The target is an SH3b domain-containing protein.

Target sequence: MNLKARTIAAAIGTTLITWGIAAPAQASPPSKDGQIHIQGTIKCAPESKTYTVKKKPGTAIRTKPAKDAPQVDTVYFGNKVSSKFSCVNNGWIFVCISLCKVDENGIAGRWVFRGDIA

Starting binder: MREMLKVLYSYSEEIDYIADFMEDVLEELEEGKLTEARLELLKELVKQGRAEPEREAREKGDEDFLEEAKEFFDLAEKFYEELERRYKAQNA

Modelled complex:
């Protein structure tokens, strides 16, 4: 039994690529002047704001703008953080407070849930 | 628009933090600093972002929060539409 499946598998292989690049091609450029960055379910725009942590005893600093992203640190109640980007991911809002890299190559940085700061 | 924000702030803390973000965007519009990227980010939040909170509420059987989320996002969409209208008028 040879691989009619090879031809069908090639179509399936195409599906793998479409997941990774379904985002619009213009999702690349960081911009102050109105260009949104899109990668998968994550959409980001530049921001420059200072917040105070309102959650007790503190809020997670995560490696990605997602509720389930790994926590790598904590910012404690009452401390201030300053954002460089805000992102929306599946209805949740995150801000990048340090090591922010939001461009055509991806989304990286240290992220805090917007609901825990004000 | 601030009347709408007042109502949006009346919802539970699990969701009303989004009104803080919406107020930030309104302030940026009022100061002439709002960018198209920020406006588009708000659009994505209010039009597409409701799906996950509503899905989570359904999975937990939390009918009160599900109704609350629907009401919140319905009003948030109206807020966005008025804000978009003003943005376009300001930048026409």
């Amino acid at each position: 039994m040879n691989l009619k499946a090879r031809t069908i598998a090639a179509a399936i292989g195409t599906t793998l690529i479409t997941w990774g690049i379904a985002a619009p091609a213009q999702a690349s450029p960081p911009s102050k002047d109105g260009q949104i960055h899109i990668q998968g379910t994550i959409k980001c725009a530049p921001e420059s704001k200072t917040y105070t942590v309102k959650k007790k005893p503190g809020t997670a600093i995560r490696t990605k703008p997602a509720k389930d992203a790994p926590q790598v640190d904590t910012v404690y109640f009452g401390n201030k953080v300053s954002s460089k980007f805000s992102c929306v991911n599946n209805g949740w809002i995150f801000v990048c407070i340090s090591l922010c890299k939001v461009d055509e190559n991806g989304i990286a940085g240290r992220w805090v849930f917007r609901g825990d700061i004000a | 628009m601030r009347e709408m924000l007042k109502v949006l702030y009346s919802y539970s803390e699990e969701i009303d933090y989004i009104a803080d973000f919406m107020e930030d965007v309104l302030e940026e519009l009022e100061e002439g600093k709002l960018t198209e990227a920020r406006l588009e980010l708000l659009k994505e939040l209010v039009k597409q972002g409701r799906a996950e909170p509503e899905r989570e509420a359904r999975e937990k059987g939390d009918e009160d929060f599900l109704e609350e989320a629907k009401e919140f996002f319905d009003l948030a969409e109206k807020f966005y539409e008025e804000l978009e209208r003003r943005y376009k008028a300001q930048n026409a």

All structures and binding outcomes here are computed, not measured.

## Trial 1: F21L and E44D

How is the F21L, E44D variant predicted to fare against the starting binder?

Result: Far worse, so the starting binder remains the template, our best design so far. Binder Leu21 still rests against target Ile93, and Asp44 keeps the salt bridge to target Lys43. But the binder shifts, and its Tyr17 loses a hydrogen bond to the Ile93 backbone. The smaller side chains may fit only in a poorer pose, though either swap could be responsible.

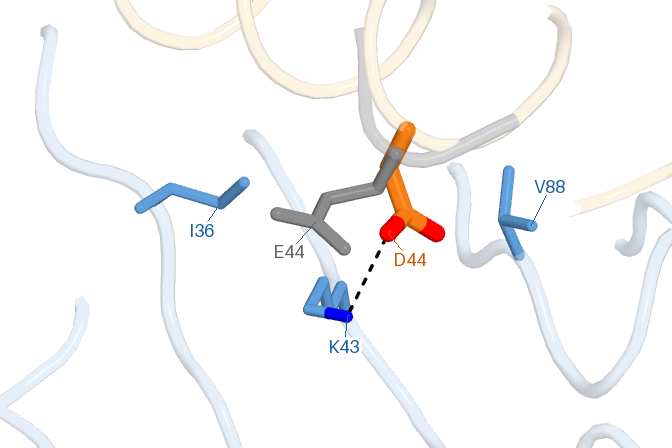
E44D near target Ile36, Lys43 and Val88, with the old side chain gray, the new one orange and target residues blue. Dashes in these pictures mark polar contacts in a single prediction; only those that persist from model to model count as bonds in the text.

## Trial 2: K70R

Does K70R impair predicted binding?

Result: No, it stays about the same. This helix 4 position keeps its positive charge, and neither side chain holds onto the target. The template is unchanged.

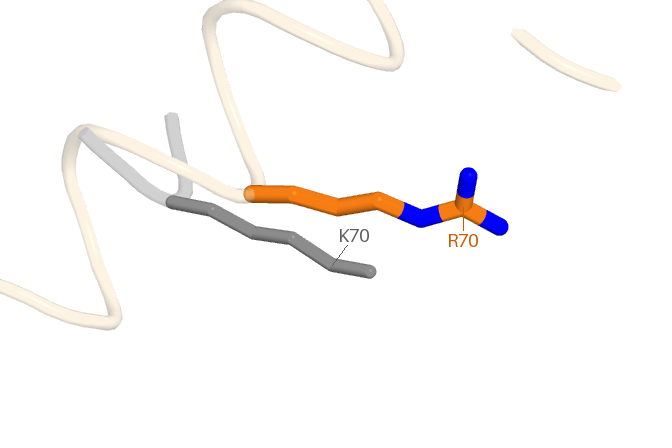
K70R, with no target residue close enough to draw.

## Trial 3: A37S and R38H

Is the A37S, R38H variant modelled as a tighter or looser binder?

Result: Looser, so both swaps are dropped. Binder Arg38 forms a salt bridge with target Glu47 and a hydrogen bond with target Ser86. The shorter, mostly neutral histidine trades these for a hydrogen bond to the target's Pro46 backbone. Binder Ser37 also loses alanine's backbone hydrogen bond to target Gly34 and most of its packing. Either loss could matter.

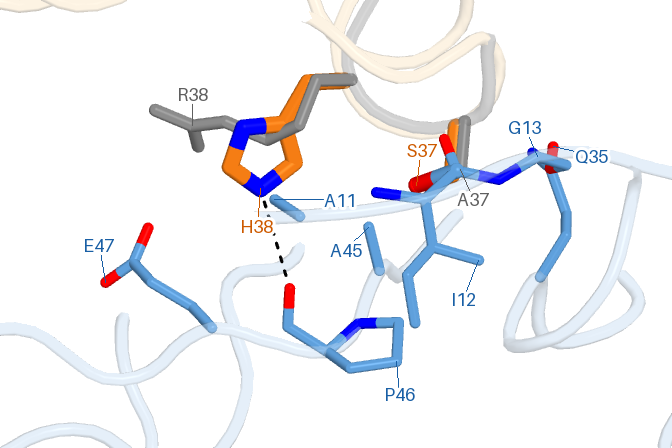
R38H and A37S near target Gln35, Ala45, Pro46 and Glu47, with the old binder laid onto the new pose.

## Trial 4: S10T and E52H

Do S10T and E52H reduce predicted binding?

Result: No, they increase it, and both join the template. On binder helix 3, Glu52 touches only target Asn90. Histidine spreads across Asn90, Gly91 and Trp92 of the target, hydrogen bonding to Trp92 and the Asn90 backbone. As the pose adjusts, binder Gln48 bonds to the Gly91 backbone. Binder Thr10 makes no lasting contact, so His52 seems the likelier contributor, but neither swap is tested alone.

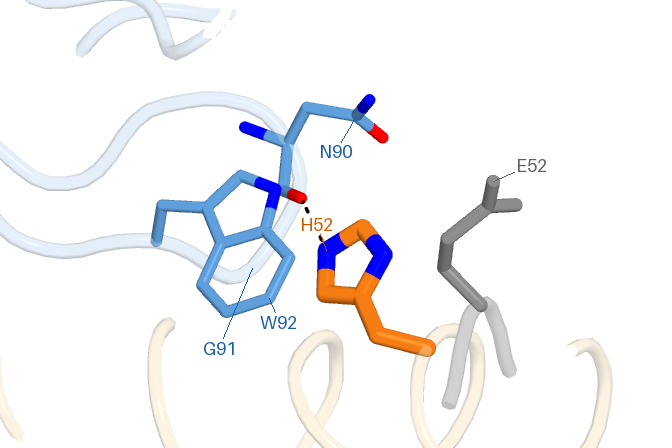
E52H beside target Asn90, Gly91 and Trp92, with the old binder overlaid.

## Trial 5: A19V

How would A19V change the binder's modelled engagement with the target?

Result: It strengthens engagement, and the template takes the swap. Neither alanine nor valine makes steady target contact, so the extra bulk may act indirectly, perhaps by altering how helix 2 sits. Binder Tyr17 now packs against target Gly91, and binder Gln48 against target Asn90, although binder His52 loses its hydrogen bond to target Trp92.

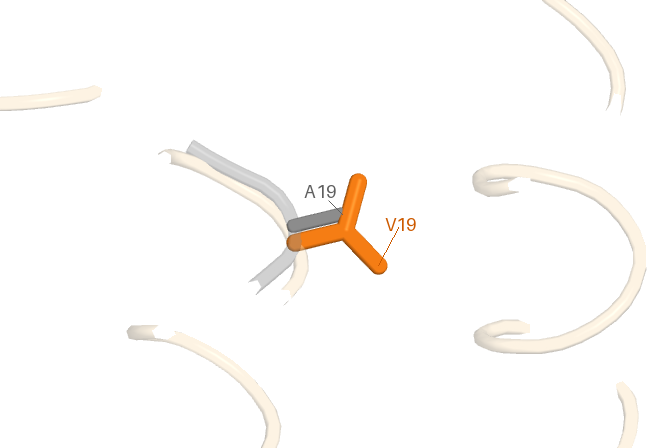
A19V, with the old binder overlaid and no target residue nearby.

## Trial 6: D16E and R55K

Where does the D16E, R55K variant land in the predictions?

Result: On par with the template, which stays. Both swaps preserve charge at positions with little or no target contact. Binder Ala37 lets go of target Gly34 at no evident cost.

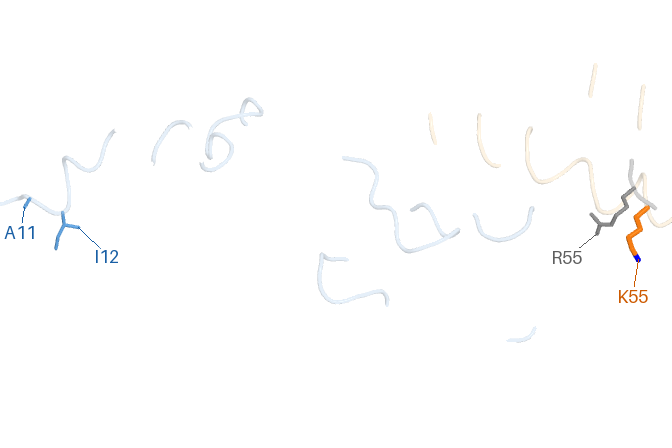
R55K near target Ala11 and Ile12.

## Trial 7: E44L and P53F

How is the E44L, P53F variant expected to fare?

Result: Better, and it becomes the template. Binder Leu44 gives up the salt bridge with target Lys43 but lies against that lysine and target Val88. Binder Pro53 only grazes the target, whereas Phe53 brings an aromatic ring against target Trp92. Both swaps add nonpolar contact, and this trial cannot separate their effects.

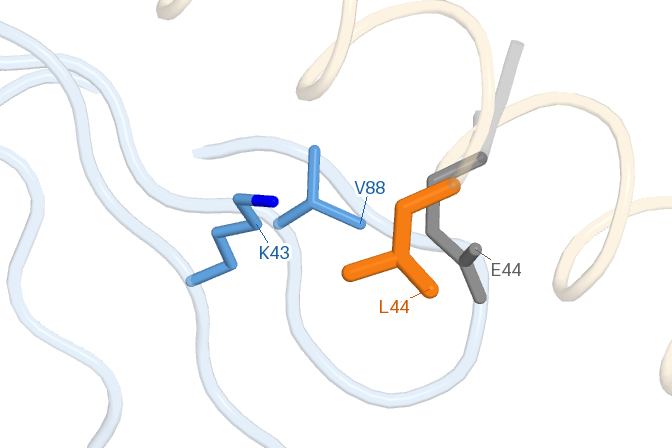
E44L beside target Lys43 and Val88.

## Trial 8: E14D

Is E14D predicted to impair binding?

Result: No, it leaves binding about level, and the template stands. The pose moves, but neither acidic side chain at this helix 2 position finds a stable target partner.

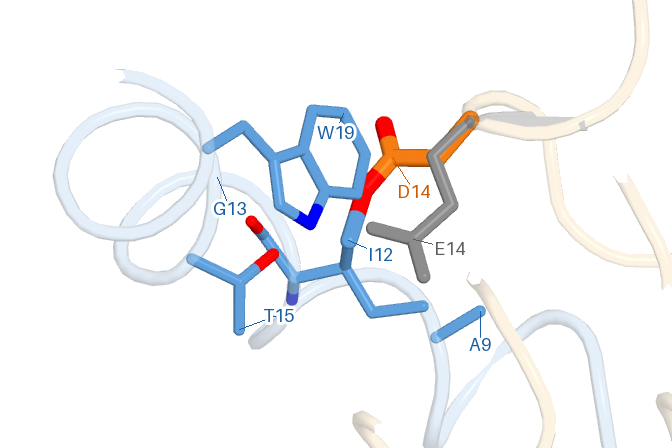
E14D near target Ile12, Thr15 and Trp19, with the old binder overlaid.

## Trial 9: E14W and Q48V

Do E14W and Q48V make for a tighter or looser predicted binder?

Result: Much looser, and neither is kept. Binder Gln48 hydrogen bonds to the backbone of target Asn90 and Gly91. Valine still touches Asn90 but has no amide to offer this loop. That is a plausible cause, although bulky binder Trp14, which just brushes target Ile12, may share the blame.

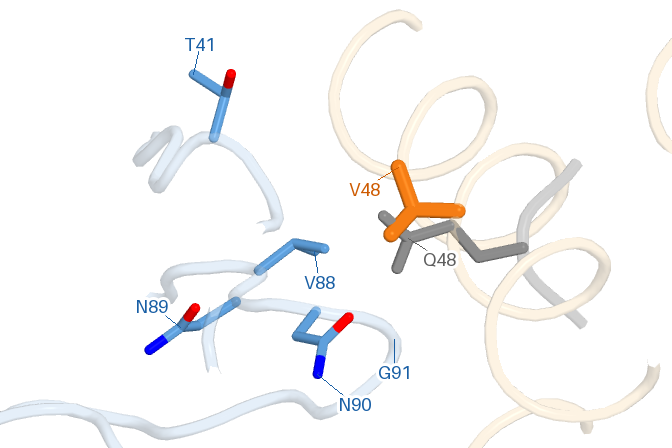
Q48V near target Val88, Asn89, Asn90 and Gly91.

## Trial 10: L44Y and E56Q

Do L44Y and E56Q reduce computed binding?

Result: No, binding holds, and the template stays. Binder Tyr44 keeps leucine's partners and adds a hydrogen bond to the target's Thr41 backbone, while binder Leu45 slips off target Trp92. Binder position 56 has no steady contact before or after.

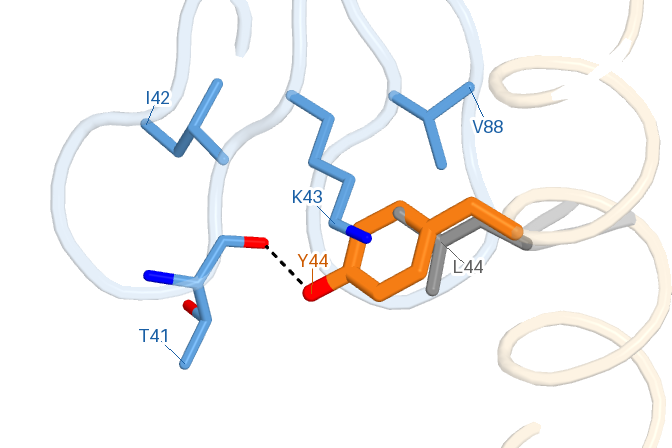
L44Y beside target Thr41, Lys43 and Val88.

## Trial 11: E14D and L44E

How would E14D and L44E change predicted engagement?

Result: They leave it about unchanged and are not carried forward. Binder Glu44 exchanges contact with target Val88 for the original salt bridge to target Lys43, apparently an even trade. Binder Asp14 again has no lasting partner.

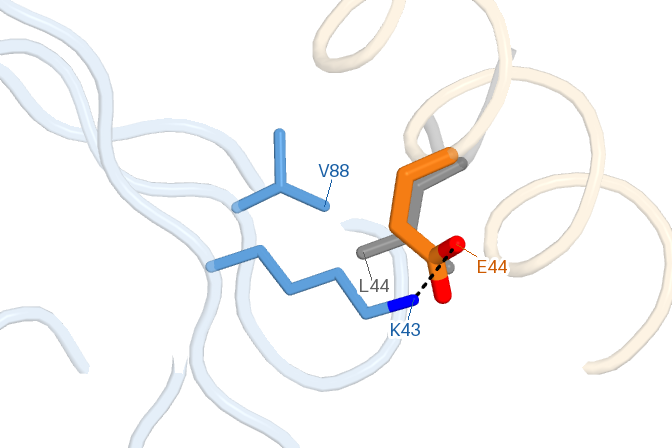
L44E beside target Lys43 and Val88.

## Trial 12: D20E and L44S

Where is the D20E, L44S variant predicted to land?

Result: Level with the template, which is retained. Binder Glu20 pairs with positively charged target Lys54 and Arg114, just as aspartate does. Binder Ser44 no longer reaches target Val88 but hydrogen bonds to target Lys43, suggesting that this position does not need a large hydrophobic group.

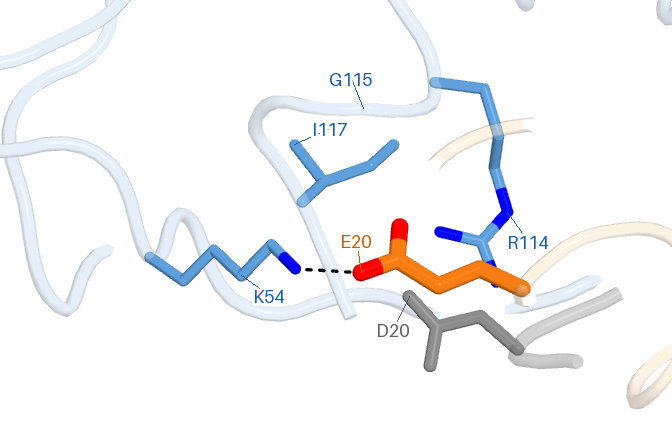
D20E near target Lys54 and Arg114.

## Trial 13: L44E

How does L44E alone fare in the predictions?

Result: About equally, so the template keeps Leu44. Glutamate again swaps packing against target Val88 for a salt bridge to target Lys43. Because this undoes half of trial 7 without a clear penalty, P53F probably supplies most of that gain.

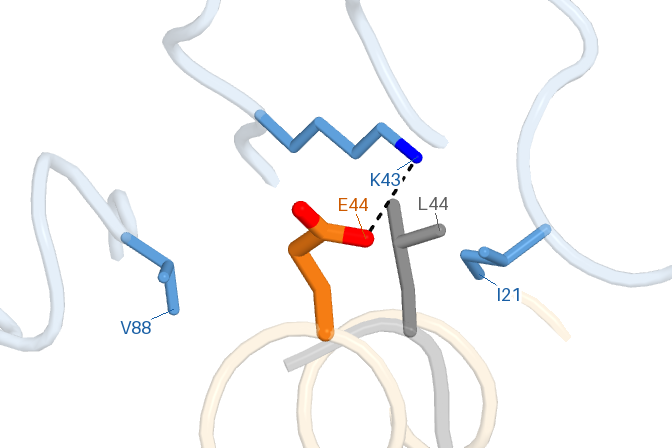
L44E with target Ile21, Lys43 and Val88.

## Trial 14: R55W and E59D

Do R55W and E59D impair modelled binding?

Result: No, it is essentially unchanged, and the template stays. Neither helix 3 position settles against the target, before or after. A large aromatic ring seems to add little without a surface to cover.

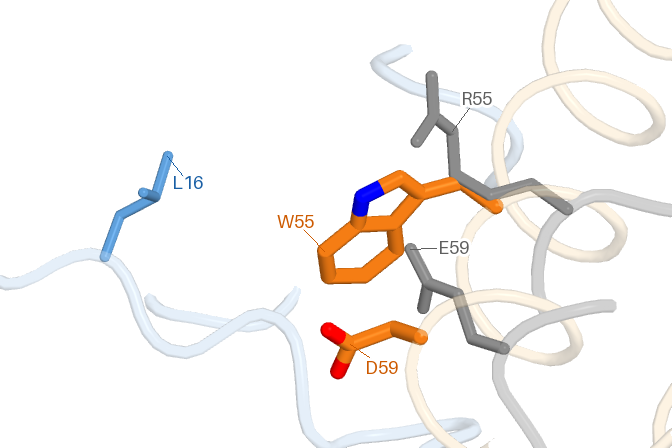
R55W and E59D near target Leu16.

## Trial 15: Y17N and L45N

Is the Y17N, L45N variant expected to bind more tightly or more loosely?

Result: Far more loosely, so it is discarded. Binder Tyr17 and Leu45 together cover target Val88, Gly91, Trp92, Ile93 and Phe113, and the tyrosine hydrogen bonds to the Gly91 backbone. Asn17 retains only the Trp92 contact, and Asn45 hardly reaches the surface. Small polar side chains likely suit this largely hydrophobic patch poorly, though each swap's share is unknown.

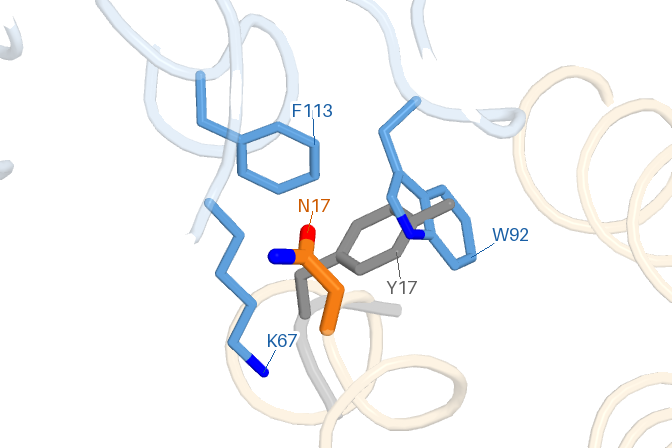
Y17N near target Lys67, Trp92 and Phe113, with the old binder overlaid.

## Trial 16: Y11H

Does Y11H reduce predicted binding?

Result: No, binding holds, and the template stands. Binder Tyr11 sits in a loop and only skims target Asn2, so little seems to be lost when histidine makes no stable contact.

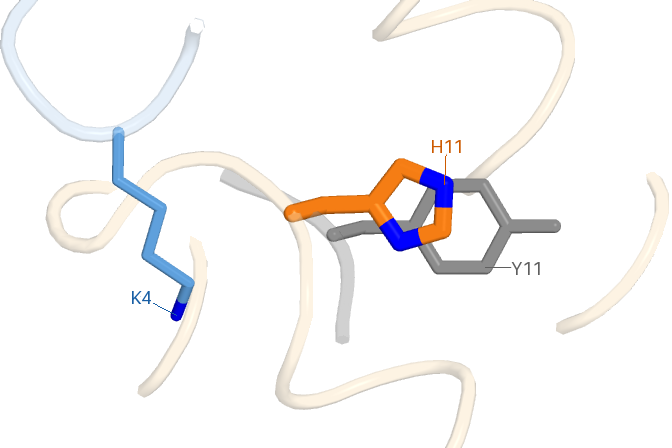
Y11H near target Lys4.

## Trial 17: E40G and E68D

How would E40G and E68D change computed engagement?

Result: It stays much the same, and neither swap is adopted. Both binder positions lie at the fringe, with 40 glancing off target Lys43 and 68 off target Lys4 before and after. That may be why even removing the side chain at 40 is tolerated.

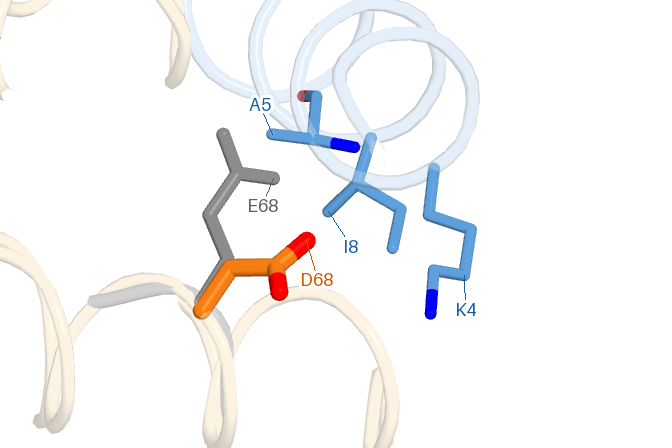
E68D near target Lys4, Ala5 and Ile8, with the old binder overlaid.

## Trial 18: D20E

Where do the predictions place D20E alone?

Result: On par with the template, which keeps Asp20. The salt bridges to target Lys54 and Arg114 survive the longer side chain, so either acid appears to fit.

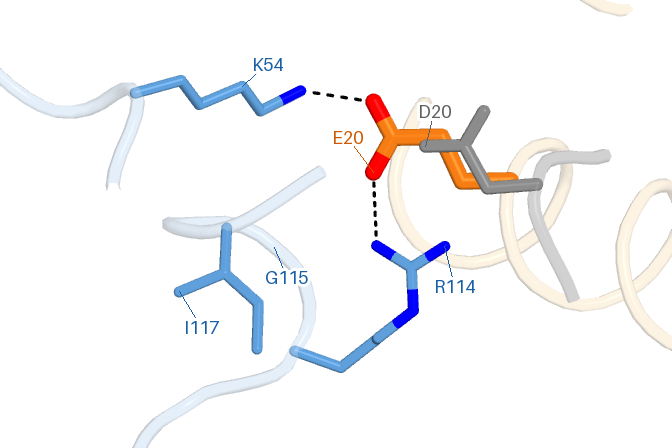
D20E beside target Lys54 and Arg114.

## What the target wants

The best design is the template from trial 7, carrying S10T, A19V, E44L, E52H and P53F. It is predicted to bind far better than the start, with a confidently modelled interface.

Final binder: MREMLKVLYTYSEEIDYIVDFMEDVLEELEEGKLTEARLELLKLLVKQGRAHFEREAREKGDEDFLEEAKEFFDLAEKFYEELERRYKAQNA

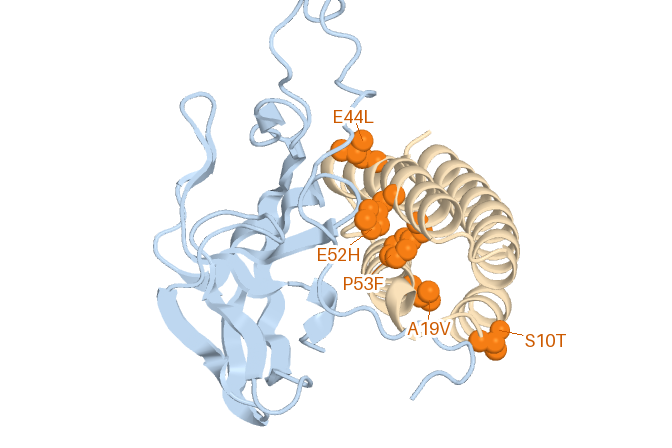
The final complex, with the target pale blue, the binder pale orange and side chains that differ from the start as orange spheres.

The predictions favor aromatic and aliphatic side chains over the target's Val88, Trp92, Ile93 and Phe113, supplied by binder Tyr17, Phe21, Leu41, Leu45 and Phe53. Beside that patch, they favor binder His52 against Trp92 and a hydrogen bond donor, binder Gln48, that reaches the backbone of target Asn90 and Gly91.

Complementary charges surround this core in the model. Binder Asp20, Asp24 and Glu28 face the target's Lys49, Lys54 and Arg114, while binder Arg38 meets target Glu47. Binder position 44 is permissive in the final template, accepting leucine, tyrosine, glutamate or serine.

The predictions disfavor the pairs Y17N with L45N, E14W with Q48V, F21L with E44D and, less sharply, A37S with R38H. The inferred lesson is to avoid shrinking the hydrophobic contacts, making them polar, or removing the long polar side chains at 38 and 48. Swaps away from the interface mostly change little, though A19V shows that one can still improve predicted binding.